Mutating a minibinder against Xylaria Ten1

The binder covers a surface of the Xylaria CST complex subunit Ten1 made of a proline-containing loop near the N-terminus, several largely hydrophobic strands and a short helical stretch. Every structure here is a prediction, and so is every judgment of binding, with nothing measured.

Target: MSNGPLPSERTLLSALCKKQIGDKVRFLGCVTDYSTHSGQITLKHRCPKEDGDIEALVDVNLLLKSLKSEQTDLGQWIHVIGYITFLNRTSSSSKITPRVGVQALVLWIARDLDLGTYEKSMLADAN

Starting binder, 63 residues: QSLEDLSPEERNAVRAFLNAERLVRRGKPTADAYSEAFGAKKQKTFIRLLEKFGEEALYDYFQ

Each variant mutates the binder and is compared with the reference, the best design so far, initially the starting one.

Binder L50, in helix 3, rests against target W108. What does L50→G do?

Result: The predicted effect is strongly negative, with no reliable binding arrangement. Glycine removes the hydrophobic contact and may also loosen the helix.

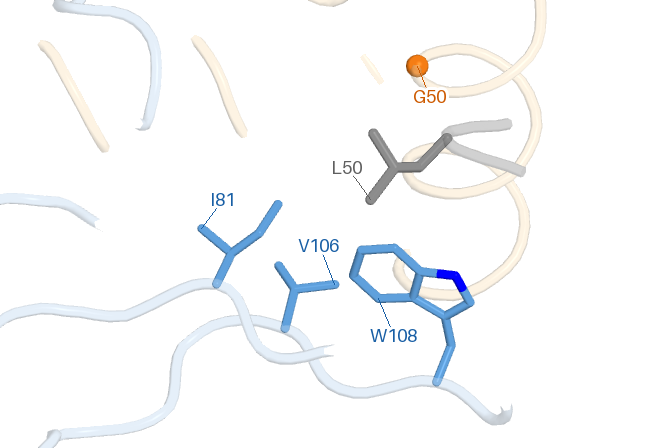
L50→G near target I81, V106 and W108, with the old side chain gray, the new one orange and target residues blue. Each close-up shows one of several predicted models, with close polar atoms joined by dashes; only those that persist from model to model count as bonds in the text.

A31, in helix 2, grazes target L62, while the loop residue F38 lies on target V106. How does A31→I with F38→G fare?

Result: The pair is computed to be highly unfavorable, and the binder's placement becomes uncertain. Crowding from isoleucine or loss of the aromatic ring could be responsible.

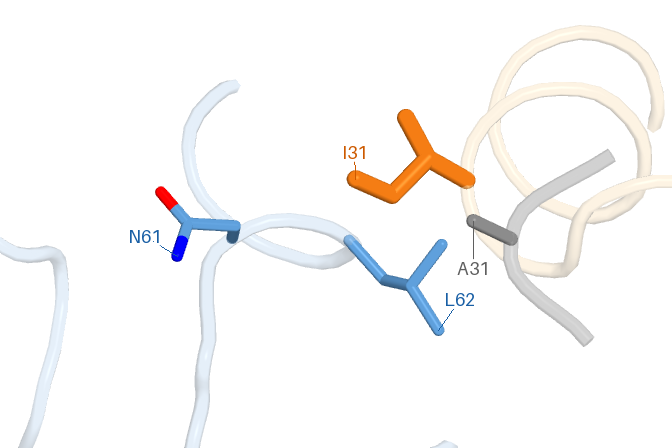
A31→I beside target N61 and L62.

R22, in helix 1, only brushes target P5. What follows from R22→A?

Result: The predicted effect is negative, leaving no dependable model of the complex. So faint a contact does not readily explain this.

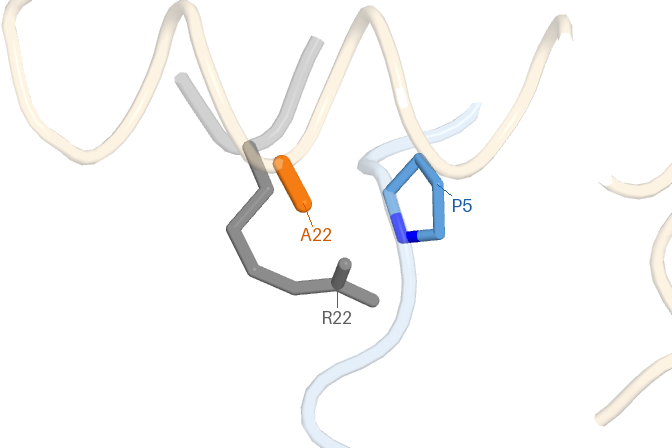
R22→A beside target P5.

Q43, in helix 3, hydrogen-bonds to target S66 and the L62 backbone and touches L63. What if Q43→N accompanies L50→F, at the contact with target W108?

Result: This variant is computed to be very unfavorable and has no trustworthy placement. Asparagine may fall short of glutamine's partners, or phenylalanine may fit poorly.

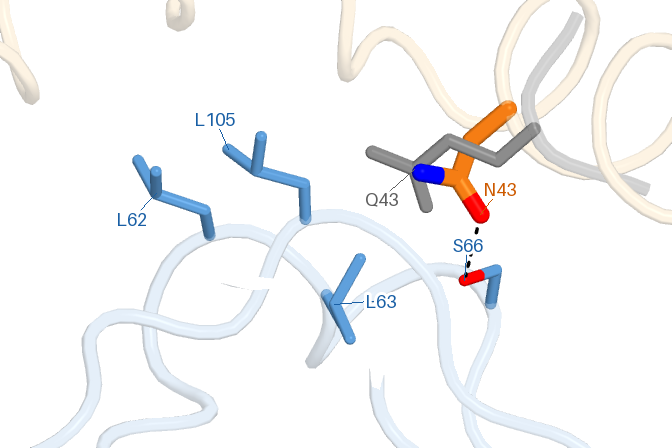
Q43→N near target L62, L63, S66 and L105.

What does L50→F do alone, where leucine meets target W108?

Result: The predicted effect is negative, and the docking is unresolved. Since glycine also loses, this spot seems to suit leucine's size and shape. The milder loss here suggests that Q43→N added harm in the previous variant.

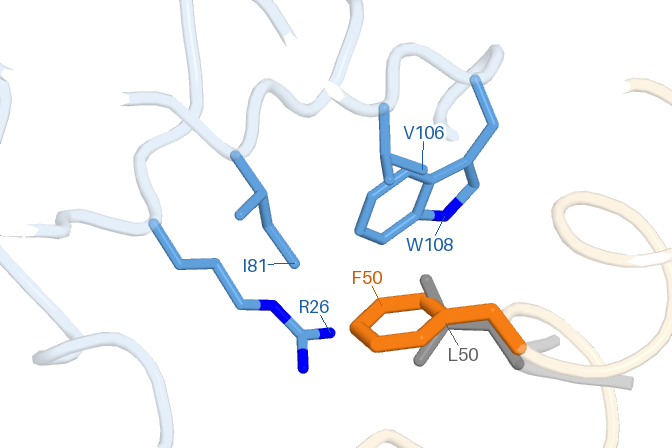
L50→F among target R26, I81, V106 and W108.

Y59, in helix 4, lies along target P5, L6 and P7 and hydrogen-bonds to K24. What happens when Y59→D joins F38→Y, at the contact with target V106?

Result: The combination is computed to be unfavorable, without a clear binding mode. Both mutations add polarity at largely nonpolar contacts, so either might be at fault.

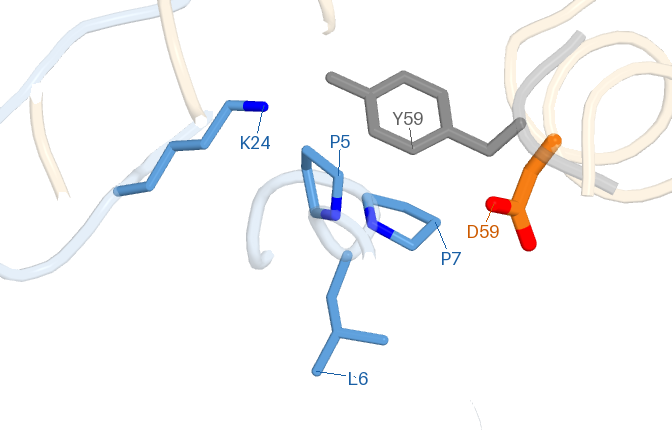
Y59→D, overlaid on the reference pose, with target P5, L6, P7 and K24.

E55, also in helix 4, touches target P7 and S8, hydrogen-bonding to both the side chain and backbone of S8. How does E55→Q fare with Y59→K, along the same target loop?

Result: A large negative effect is predicted, and no firm arrangement emerges. Removing an acid and adding a base may be costly near target K24 and R26.

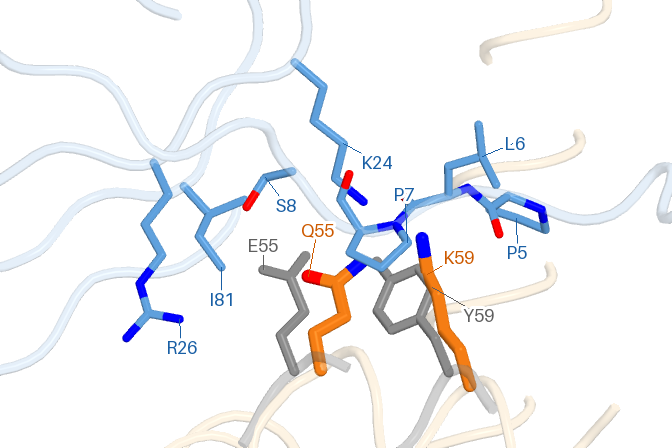
E55→Q and Y59→K, overlaid on the reference pose, with target P5 to S8, K24, R26 and I81.

What about E55→K alone, replacing the partner of target S8?

Result: It is computed to be strongly unfavorable, with the binder's position in doubt. Lysine's side chain cannot accept hydrogen bonds as glutamate's does, and nearby target bases probably repel it.

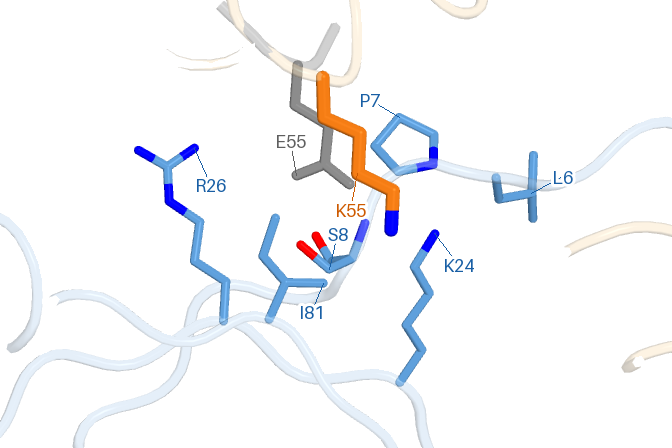
E55→K, overlaid on the reference pose, near target S8, K24 and R26.

E21, in helix 1, touches target P5 and forms a salt bridge with K24, while E51, in helix 3, leans on target W108. What comes of E21→F with E51→R?

Result: The predicted effect is sharply negative, and the complex cannot be modelled reliably. Phenylalanine cannot keep the salt bridge, though the charge reversal at 51 may also contribute.

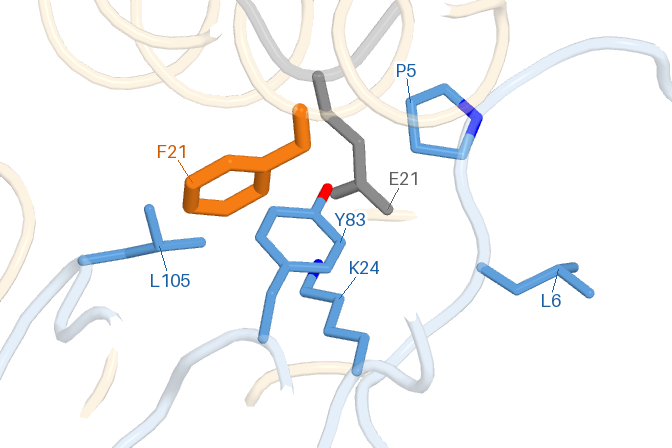
E21→F, overlaid on the reference pose, near target P5, K24, Y83 and L105.

E21 pairs with target K24, and Q43 bonds to target L62 and S66. How do E21→L and Q43→Y change things?

Result: Together they are computed to be very unfavorable, giving no credible docking. Leucine offers lysine no charge, and tyrosine may be too bulky for glutamine's place.

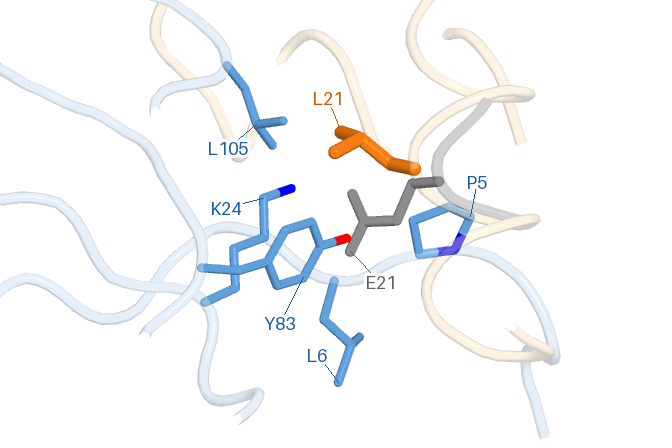
E21→L, overlaid on the reference pose, near target P5, K24, Y83 and L105.

K44, in helix 3, sits against target S66. What happens if K44→D is combined with L50→F, next to target W108?

Result: The predicted effect is negative, and placement is again uncertain. The loss resembles that of L50→F alone, so the aspartate offers no evident rescue.

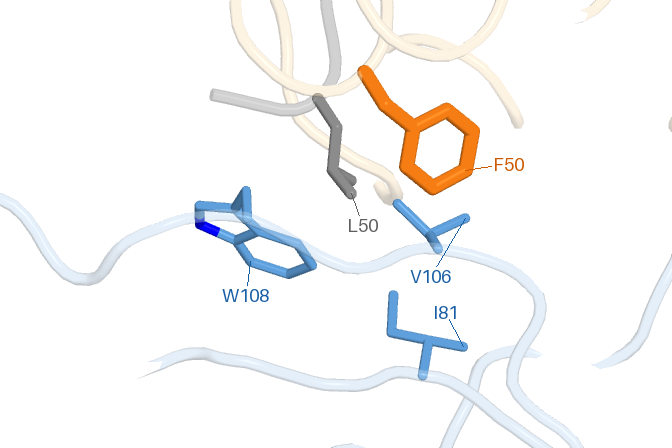
L50→F beside target I81, V106 and W108.

What if E21→Q, at the salt bridge to target K24, comes with F38→Y, over target V106?

Result: This pair is computed to be unfavorable and lacks a settled binding mode. All the replacements of E21 remove its charge and lose, which suggests the acid matters, but none is tested alone.

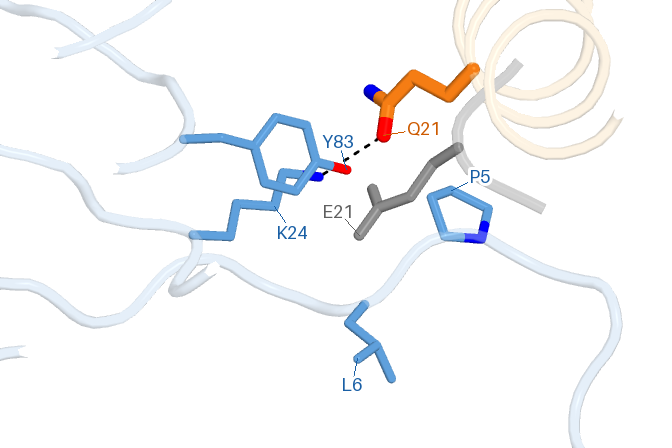
E21→Q near target P5, L6, K24 and Y83.

Q43 and E55 hydrogen-bond to target S66 and S8, respectively. How does Q43→Y with E55→N turn out?

Result: The predicted effect is heavily negative, with no dependable arrangement. One bonding side chain grows while the other shortens and loses its charge, and either could disrupt the fit.

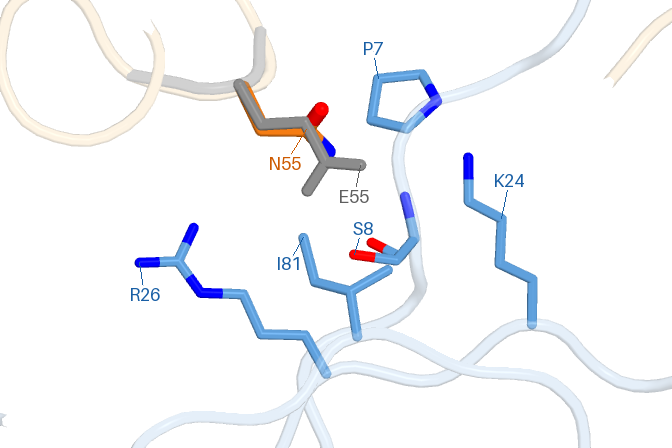
E55→N, overlaid on the reference pose, near target P7, S8, K24 and R26.

In helix 1, N12 has no lasting target contact, and R25 just skims target P5 and L6. What do N12→S and R25→L bring?

Result: The predicted effect is positive, and both mutations enter the reference. S12 still makes no stable contact, while L25 settles against target P5. Leucine plausibly suits proline's nonpolar ring better than arginine does, although neither mutation is isolated. The gain comes despite binder K44 now lying near the like charge of target K68.

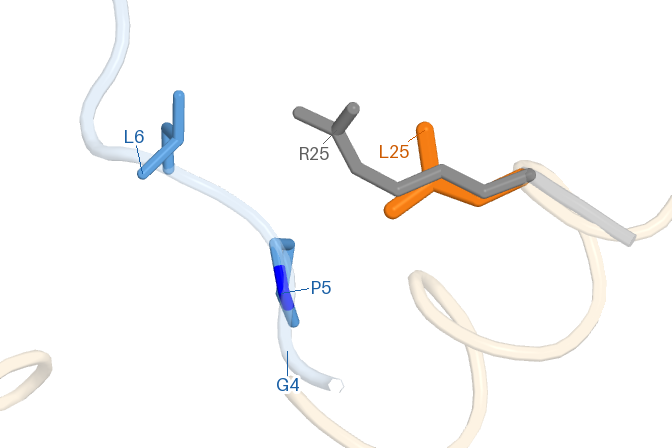
R25→L beside target G4, P5 and L6.

T45, in helix 3, has no consistent contact with the target. What does T45→D do?

Result: It is computed to be strongly favorable and is carried into the reference. D45 makes no lasting contact either, but the interface shifts. Binder E21 gains a hydrogen bond to target Y83 and packing against Y83 and L105, while losing its nonpolar contact with K24. Binder R22 and V24 lose contacts with target P5 and Y83, respectively. The benefit seems indirect, perhaps arising through the binder's fold or charge, and the contacts do not reveal how.

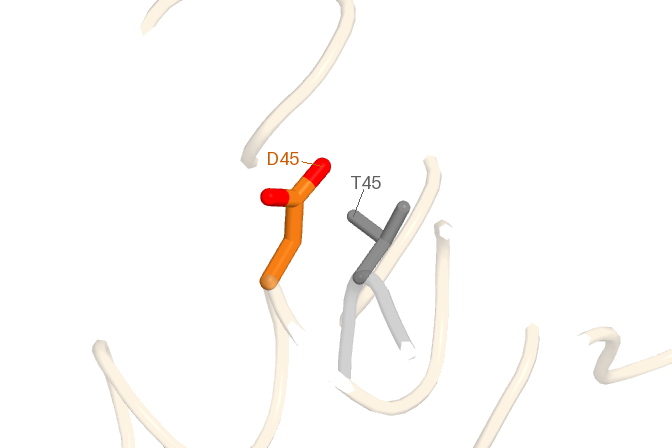
T45→D, with no target residue close enough to draw.

In this reference, Y59 lies across target P5, L6 and P7. What is the effect of Y59→V?

Result: The predicted effect is about neutral, so the reference keeps tyrosine. Valine touches only target P7, but binder E55 gains a salt bridge to target K24, E21 again presses against K24, and R22 returns to target P5. These gains may offset the smaller side chain. The earlier charged replacements at 59 came with other mutations, so they only hint at a nonpolar preference.

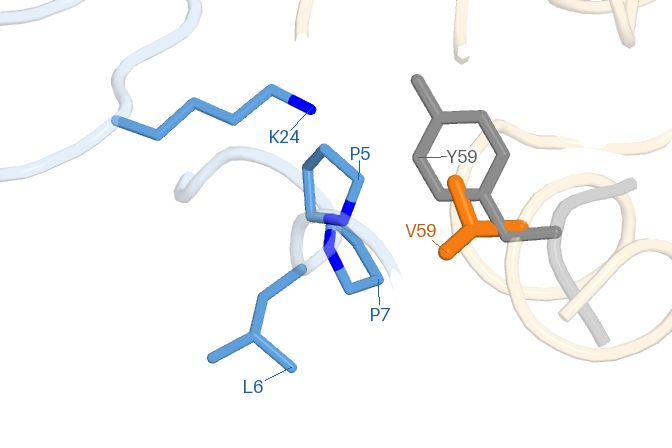
Y59→V near target P5, L6, P7 and K24.

The best design carries N12→S, R25→L and T45→D. Its predicted binding is far better than the starting design's, and its interface is modelled with confidence.

Final binder: QSLEDLSPEERSAVRAFLNAERLVLRGKPTADAYSEAFGAKKQKDFIRLLEKFGEEALYDYFQ

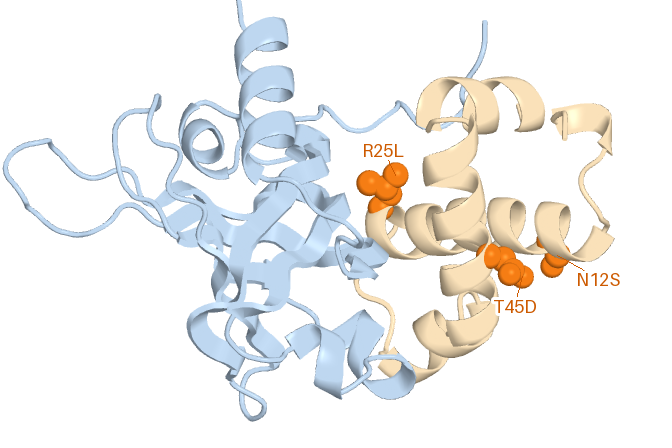
The final complex, with the target pale blue, the binder pale orange and side chains that differ from the start as orange spheres.

For this target, the predictions favor hydrophobic cover on the strands: binder F17, V24 and Y34 on target L105, F38 and I47 on V106, and I47 and L50 on W108. Position 50 does better with leucine than with glycine or phenylalanine. The target's proline loop is covered by binder L18 and Y59, with valine tolerated at 59. Binder L25, introduced together with S12, ends up against target Y83.

Around this core, the predictions favor keeping the polar partners: binder E21 for target K24 and Y83, E55 for S8, and Q43 for S66, though the evidence for 21 and 43 comes only from paired mutations. In the final model, binder D32 also pairs with target K65, and E51 hydrogen-bonds to W108. The predictions argue against lysine at 55, alanine at 22 and, less certainly, losing the charge at 21. They also favor aspartate at 45, a position that matters without steadily touching the target.